The binding site on this DM13 domain-containing protein from Deinococcus poses a problem of mixed chemistry. Its strands present valine, leucine and phenylalanine side chains, interspersed with polar groups and bordered by loops carrying lysine and arginine. A binder has to cover the greasy surface while leaving the polar and charged groups either a partner or access to water.

Target sequence: MNLSRSTALAFFLTGSLWAAAQSAVPLSGLVERTGTFGGTATATRGTVVVFRNRDGTTHLLLHKFSTAASAGLQVWLSKGTPQQGNRTLVSSGLGLRLGGLTQFKGNFEFALPSGVDMSAGFQSVVLWSEEQKKVVAVAQLE

Starting binder, a 64-residue minibinder: MSLEAILKIFEKLIEKYKDDDEAMSGLFLFILKQLNKMYAKASPETREKIDEFTAYLRERYFEE

Modelled complex:
């Protein structure tokens, strides 16, 4: 019996989440989307998760992320495809800037602005270098 | 197999590979995909337990 872990929280929250779960909530759970940075042409690695918190907020998580050191790195959501591979991915019509990276290896988290709808065509996560004006890496979301 | 048994297996795997970044990246993704599959078929009560474990994973790797 793991009372100190989560059982008490689960029991308290079950009543509220139970009601929500019976109102036709999507079956995707707390993990809405996933992706991976990688490939032979980039030094960027790591797992990407679009995570919906219980309070309804959505965060983009980078797990065991690693990239080459560079100034001005930014993480974006984009409606563009990985094949476009250029600055249009971060244009105002396709992209949403989530935040900058001050470290180049580790686990990182970015809050999505309220009201962002992941089903509105967002399909990639883009690592952009503002210093180089260049897409450094793209992870396709699944 | 019960959810508790599955979650204990996941915790053991996490501990086994915790110091191997490449292995952990793959394991983290694997675990999340398995939890999502179980979530799709789960009762509301079981979904709550899955959400707790997913939240535990989030706290373990983020916010520190």
């Amino acid at each position: 019996m793991n009372l100190s872990r989560s059982t008490a929280l689960a029991f308290f929250l079950t009543g509220s989440l139970w009601a929500a779960a019976q109102s036709a909530v999507p079956l995707s759970g707390l993990v809405e989307r996933t992706g991976t940075f990688g490939g032979t042409a980039t030094a960027t690695r790591g797992t990407v998760v679009v995570f919906r918190n219980r309070d309804g907020t959505t965060h983009l998580l980078l797990h065991k992320f690693s990239t080459a050191a560079s100034a001005g790195l930014q993480v974006w959501l984009s409606k563009g495809t990985p094949q476009q591979g250029n600055r249009t991915l971060v244009s105002s019509g396709l992209g949403l800037r989530l935040g900058g990276l001050t470290q180049f290896k580790g686990n990182f988290e970015f809050a999505l602005p309220s009201g962002v709808d992941m089903s509105a065509g967002f399909q990639s996560v883009v690592l952009w270098s503002e210093e180089q004006k260049k897409v450094v890496a793209v992870a396709q979301l699944e | 197999m019960s959810l508790e048994a599955i979650l204990k297996i996941f915790e053991k795997l996490i501990e086994k590979y915790k110091d191997d970044d490449e292995a952990m990246s793959g394991l983290f993704l694997f675990i999340l995909k398995q939890l999502n599959k179980m979530y799709a078929k789960a009762s509301p009560e079981t979904r709550e337990k899955i959400d707790e474990f997913t939240a535990y994973l989030r706290e373990r790797y983020f916010e520190e």

All structures and outcomes here are computed rather than measured, with each change in binding reflecting how a structure prediction model rates that mutant's interface.

The starting binder meets the target with its second and third helices. Each mutant is made from, and compared with, the parent sequence, meaning the best design so far.

## Mutant 1: position 55

Swapping binder Ala55 to Arg gives a better predicted binder. The alanine, on helix 3, only grazes target Arg54, whereas the arginine reaches far enough to pack against target Leu30. The binder also shifts, so that its Tyr39 meets target Ser28 and its Thr54 leaves target Leu30.

The new positive charge lies close to target Arg54, which would normally be unfavorable, so the new packing and altered fit presumably outweigh the repulsion. Arg55 joins the parent sequence.

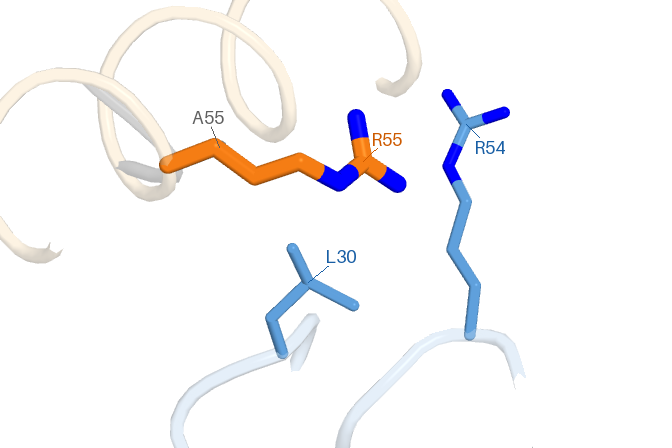
Binder Ala55 (gray) to Arg (orange) beside target Leu30 and Arg54 (blue), with the old binder laid onto the new pose. These views use one predicted model apiece and draw its polar contacts as dashes; a bond that most other predictions lack is treated as absent in the text.

## Mutant 2: position 36

With binder Asn36 changed to His, predicted affinity is far lower. The asparagine, on helix 2, hydrogen bonds to the backbone of target Val31, and the mutant cannot be placed reliably on the target. Hydrogen bonds depend on distance and angle, so the bulkier ring may be unable to replace the amide in this parent sequence. The swap is set aside.

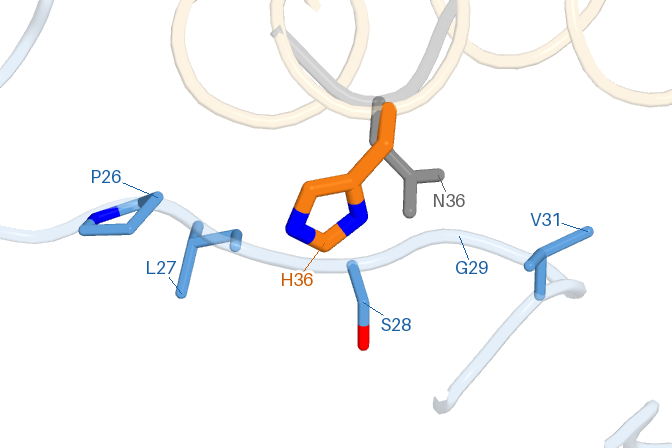
Binder Asn36 to His, overlaid on the earlier pose, near target Pro26, Leu27, Ser28, Gly29 and Val31.

## Mutant 3: positions 30 and 32

Two swaps on binder helix 2, Phe30 to Ile and Leu32 to Ile, together have a strongly negative predicted effect. Phe30 has no consistent contact with the target, while Leu32 rests against target Val49. The mutant's position is too uncertain to show new contacts.

Isoleucine branches next to the backbone, which alters packing and suits a helix less well than leucine does. That could matter here, though the two swaps cannot be separated. Neither is kept.

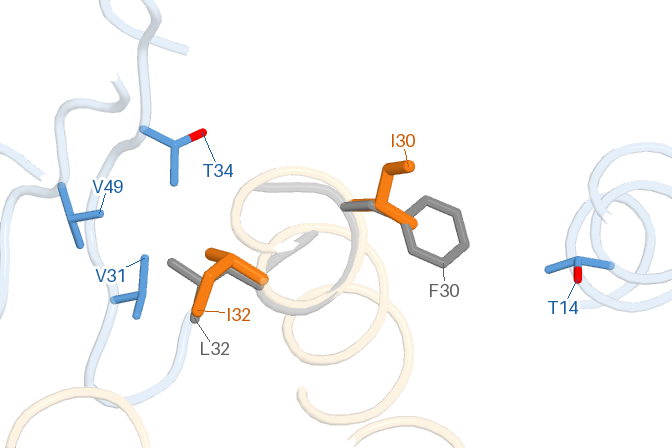
Binder Leu32 to Ile and Phe30 to Ile, overlaid on the earlier pose, with target Thr14, Val31, Thr34 and Val49.

## Mutant 4: positions 41 and 58

The mutant combining Lys41 to Arg with Arg58 to Gln is expected to be a much weaker binder. Binder Lys41, on helix 2, makes no lasting target contact. Arg58, on helix 3, lies against target Phe51 and Leu61 and forms a salt bridge with target Glu109.

No dependable arrangement emerges for the mutant. A shorter, neutral glutamine cannot form that bridge, making it the likelier cause, although this pair does not prove it. Both swaps are dropped.

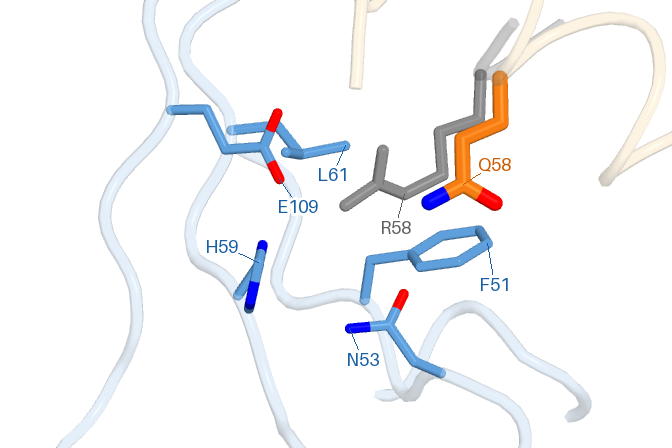
Binder Arg58 to Gln, overlaid on the earlier pose, among target Phe51, Asn53, His59, Leu61 and Glu109.

## Mutant 5: positions 25 and 32

Changing binder Ser25 to Val and Leu32 to Asp, both on helix 2, is predicted to diminish binding sharply. Ser25 hydrogen bonds to target Thr47 and touches target Lys64, while Leu32 covers target Val49.

The mutant has no trustworthy placement, but either swap could be costly. Valine lacks serine's hydroxyl, and aspartate would bring a charge against a nonpolar surface. The parent sequence stands.

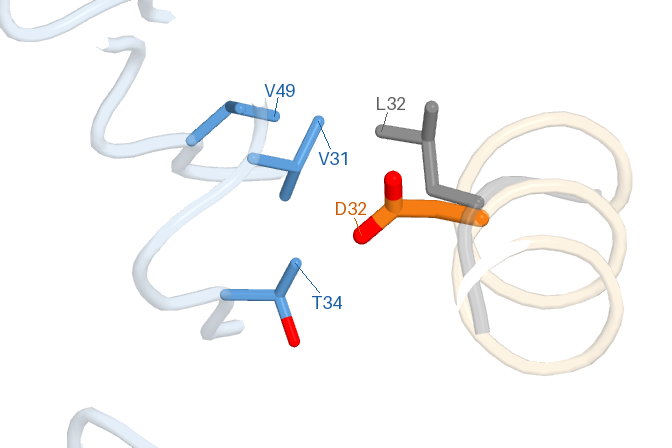
Binder Leu32 to Asp, overlaid on the earlier pose, with target Val31, Thr34 and Val49.

## Mutant 6: position 51

Swapping Asp51 to Ile on binder helix 3 makes a far poorer predicted binder. The aspartate only brushes target Gly29 and Leu30, yet the mutant finds no convincing seat on the target. Such light contacts do not explain so large a loss. Asp51 stays.

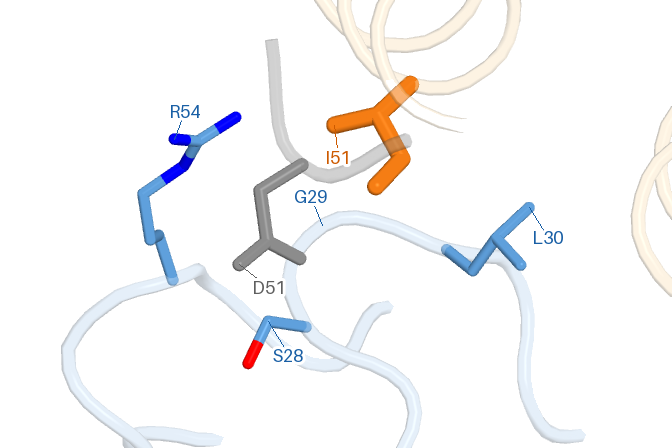
Binder Asp51 to Ile beside target Ser28, Gly29, Leu30 and Arg54.

## Mutant 7: position 40

For binder Ala40 to Met, the predicted effect is negative. The alanine, on helix 2, has no regular partner on the target. Methionine just reaches target Leu30, while neighboring binder Tyr39 loses its packing against target Ser28. The larger side chain may disturb the local fit more than its glancing contact repays, and it is not carried forward.

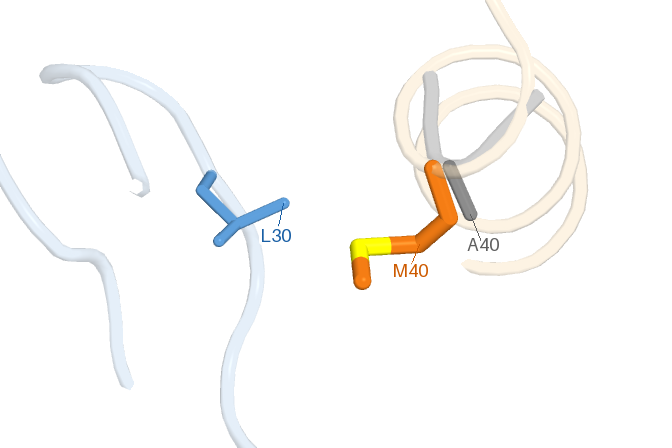
Binder Ala40 to Met near target Leu30, with the old binder laid onto the new pose.

## Mutant 8: position 40 again

Predicted affinity is much lower when binder Ala40 is swapped to Glu. The mutant's placement is uncertain, and alanine has no steady contact whose loss would explain this. Since both a nonpolar and a charged replacement do worse, alanine's small size or its preference for helices may be what counts. Ala40 remains.

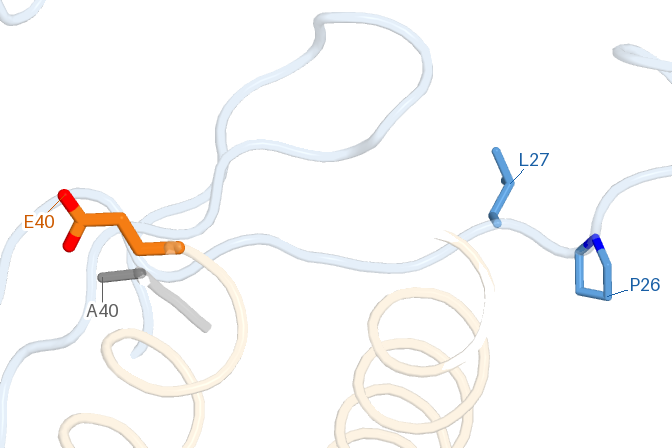
Binder Ala40 to Glu with target Pro26 and Leu27.

## Mutant 9: position 25

Binder Ser25 to Phe is predicted to diminish binding greatly. The swap removes the hydroxyl that bonds to target Thr47 and introduces a large ring near target Lys64, and no reliable complex results. Together with the earlier valine mutant, this suggests that the spot suits a small hydrogen-bonding residue. The parent sequence keeps its serine.

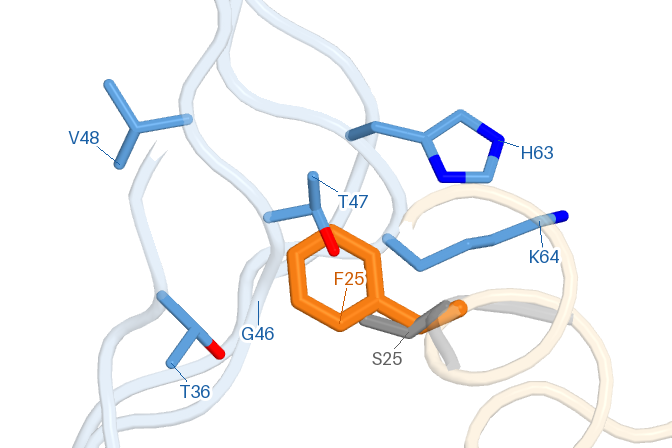
Binder Ser25 to Phe, overlaid on the earlier pose, with target residues including Thr47, His63 and Lys64.

## Mutant 10: position 48

The swap of Glu48 to Asp, on binder helix 3, has a large negative predicted effect. Glutamate makes only marginal contact with target Arg54, and the mutant cannot be positioned with confidence. Aspartate keeps the charge but is one carbon shorter, so reach might matter, though the contacts leave the size of the loss unexplained. Glu48 is retained.

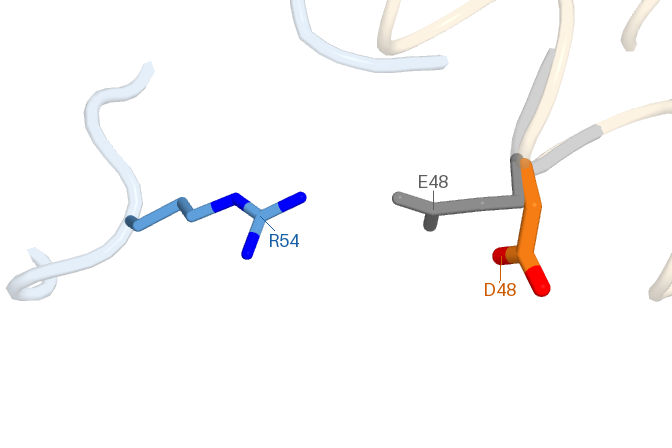
Binder Glu48 to Asp, overlaid on the earlier pose, near target Arg54.

## Mutant 11: position 58

With binder Arg58 changed to Lys, the design is expected to be a far weaker binder. Arginine's packing against target Phe51 and Leu61 and its salt bridge to target Glu109 give way to an ill-defined interface.

Lysine is also positive, so charge alone appears insufficient. Arginine is longer and ends in a flat group that can both pack and donate hydrogen bonds in several directions, a combination neither lysine nor glutamine fully matches. Arg58 stays.

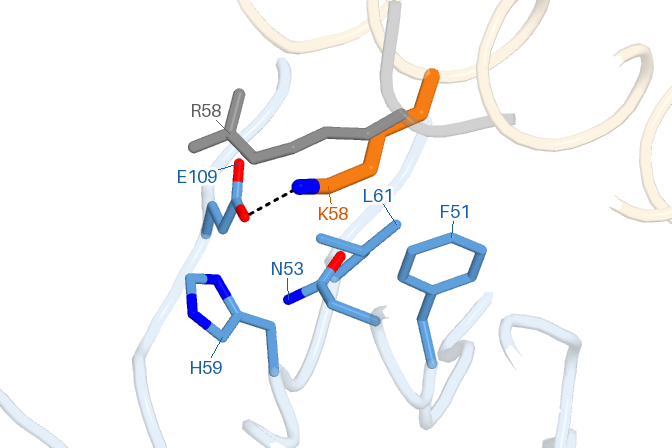
Binder Arg58 to Lys among target Phe51, Asn53, His59, Leu61 and Glu109.

## Mutant 12: position 51 again

Changing binder Asp51 to Met leaves predicted affinity far lower. Aspartate's faint contacts with target Gly29 and Leu30 again offer little explanation, and the mutant has no settled position. Flexible methionine fares like branched isoleucine, which hints that losing the carboxylate matters more than the replacement's shape. The swap is discarded.

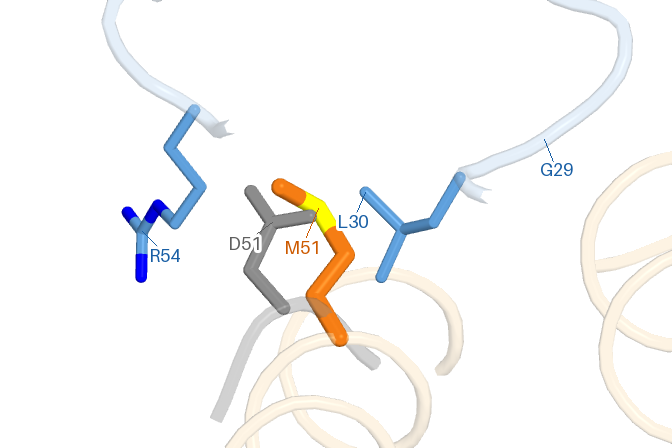
Binder Asp51 to Met beside target Gly29, Leu30 and Arg54.

## Mutant 13: position 28

Swapping Phe28 to Ser on binder helix 2 yields a much poorer predicted binder. The phenylalanine spans target Thr47, Val49 and His63, on the strands. Serine is too small and polar to cover that surface, which probably explains why the mutant lacks a credible docking position. Phe28 is kept.

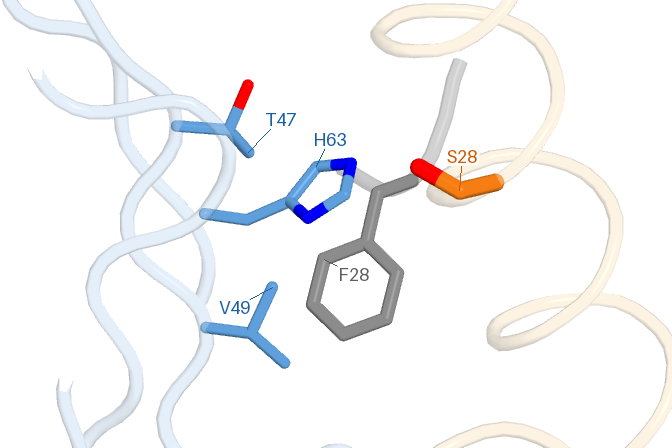
Binder Phe28 to Ser with target Thr47, Val49 and His63.

## Mutant 14: position 61

Swapping Tyr61 to Glu on binder helix 3 is predicted to boost binding. Tyrosine packs against target His63 and makes a backbone hydrogen bond with target Asn107. Glutamate preserves both and adds a hydrogen bond to that histidine.

A carboxylate is a good acceptor for a histidine ring's NH, so the added bond plausibly accounts for the gain. Glu61 enters the parent sequence alongside Arg55.

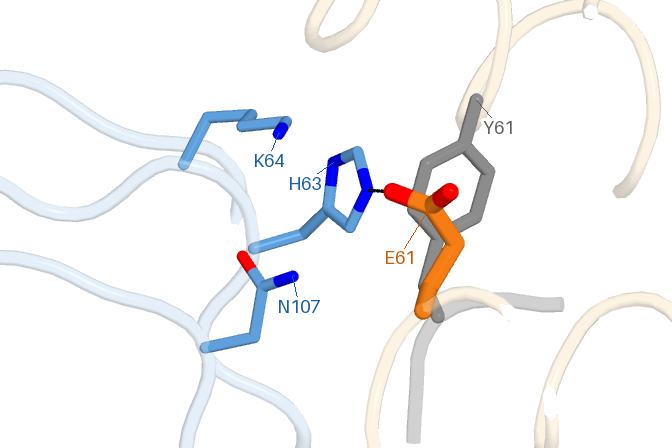
Binder Tyr61 to Glu beside target His63, Lys64 and Asn107.

## Mutant 15: positions 36 and 54

When binder Asn36 to His is paired with Thr54 to Gly, predicted affinity is higher. In the parent sequence, Asn36 bonds to the backbone of target Leu30 and Val31. Histidine instead bonds to the backbone of target Gly29 and packs against target Gly29 and Leu30. On helix 3, threonine's contact with target Phe51 is replaced by a backbone-to-backbone hydrogen bond between glycine and target Leu27.

The whole binder shifts. Its Phe28 and Leu32 gain packing against target Leu27, and Phe28 also reaches target Leu61. In exchange, binder Leu29, Lys33 and Tyr39 lose their packing against target Thr47, Thr34 and Leu30, respectively.

The same histidine is strongly unfavorable in mutant 2, so its effect depends on context. Glycine, lacking a side chain, may let the target loop approach in a way that accommodates the ring. However, glycine is not tested alone, and binder Glu61 has also arrived since then, so neither swap can take sole credit. Both are carried forward.

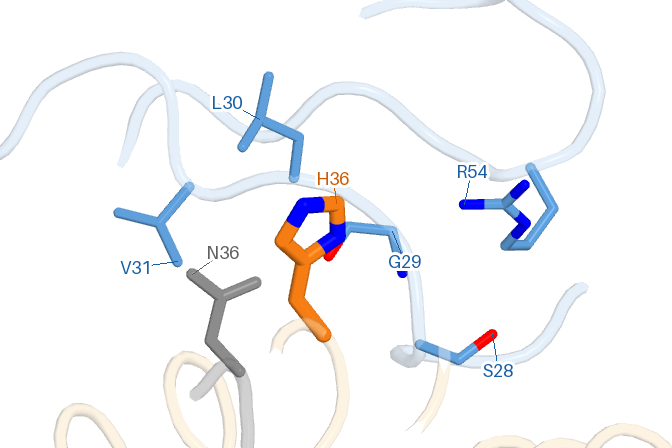
Binder Asn36 to His with target Ser28, Gly29, Leu30, Val31 and Arg54.

## Mutant 16: positions 24 and 51

The predicted effect of binder Met24 to Ser together with Asp51 to Asn is strongly negative. Met24, on helix 2, packs against target Lys64, whereas serine only skims target His63 and Lys64. Asp51 by now rests on target Pro26 and hydrogen bonds to target Ser28, while asparagine merely brushes target Leu27, Gly29 and Leu30.

The binder moves, taking its Phe28 and Leu32 off target Leu27, and its Phe28 off target Leu61. Binder Lys18 gains a backbone hydrogen bond with target Lys64, binder Leu29 returns to target Thr47, and binder Lys33 forms a salt bridge with target Glu142. These additions apparently cannot repay the lost nonpolar packing. Either swap could be responsible, and neither is kept.

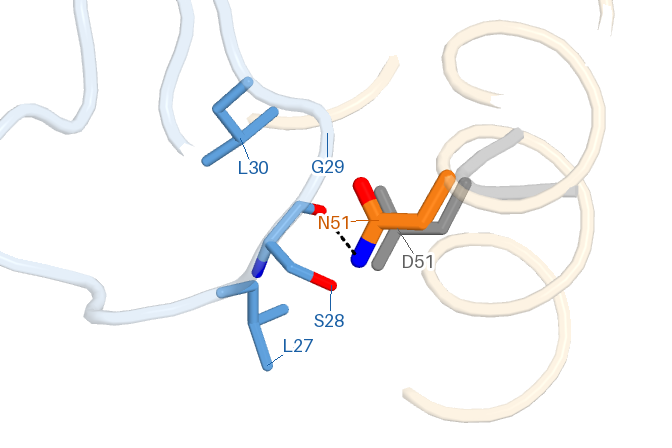
Binder Asp51 to Asn near target Leu27, Ser28, Gly29 and Leu30, with the old binder laid onto the new pose.

## Mutant 17: position 49

Swapping Lys49 to Leu on binder helix 3 leaves predicted affinity essentially unchanged. Lysine has no persistent target contact, and leucine only grazes target Leu13 and Trp18, probably burying too little surface to matter. The parent sequence keeps Lys49.

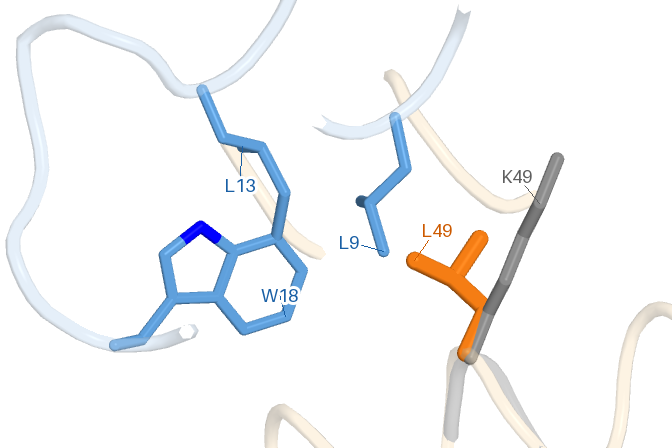
Binder Lys49 to Leu near target Leu9, Leu13 and Trp18, with the old binder laid onto the new pose.

## What the target wants

The best design is mutant 15, which carries Asn36 to His, Thr54 to Gly, Ala55 to Arg and Tyr61 to Glu. It is expected to be a far stronger binder than the starting design, and its interface is predicted with confidence.

Final sequence: MSLEAILKIFEKLIEKYKDDDEAMSGLFLFILKQLHKMYAKASPETREKIDEFGRYLREREFEE

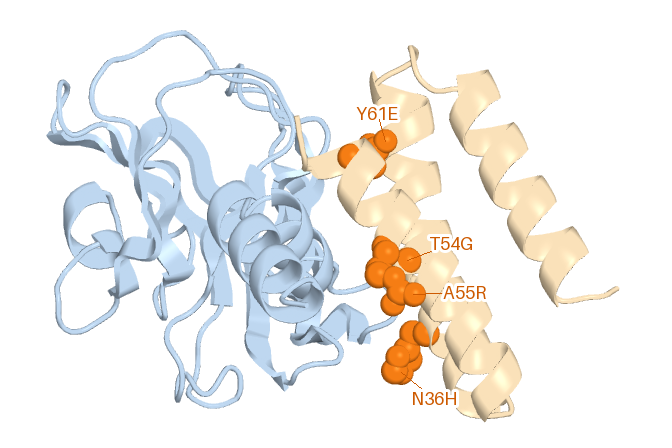
The final complex, with the target pale blue, the binder pale orange and the side chains that differ from the start as orange spheres.

The predictions favor a nonpolar center on binder helix 2. An aromatic Phe28 covers target Leu27, Leu61 and His63, and an aliphatic Leu32 meets target Leu27, Val31 and Phe51. Binder Leu29 extends this cover to target Thr34, while Phe62, from helix 3, lies on target Leu61 and Phe108.

Around that center, they favor closely fitted polar groups. Binder position 25 suits a small hydroxyl for target Thr47, next to binder Asp21, which pairs with target Lys64 and Lys105, and binder Met24, which packs against target Lys64. Position 58 suits arginine, which bridges to target Glu109 and hydrogen bonds to target Asn53, His59 and the Val25 backbone. Position 61 suits glutamate, bonding to target His63 and Asn107.

Along the target loop from Ala24 to Gly29, the favored binder has His36 and Gly54 as a pair, both bonding to the target's backbone. Its Asp51 bonds to target Ser28, and its long Arg55 lies against target Ala24 and Pro26.

The predictions argue against a bulky nonpolar residue at binder position 25, a small polar one at 28, larger side chains at 40 and loss of the carboxylate at 51. Replacing Leu32 also looks risky, though that evidence comes only from paired swaps. Even swaps that preserve charge, such as Arg58 to Lys and Glu48 to Asp, can carry a large predicted cost.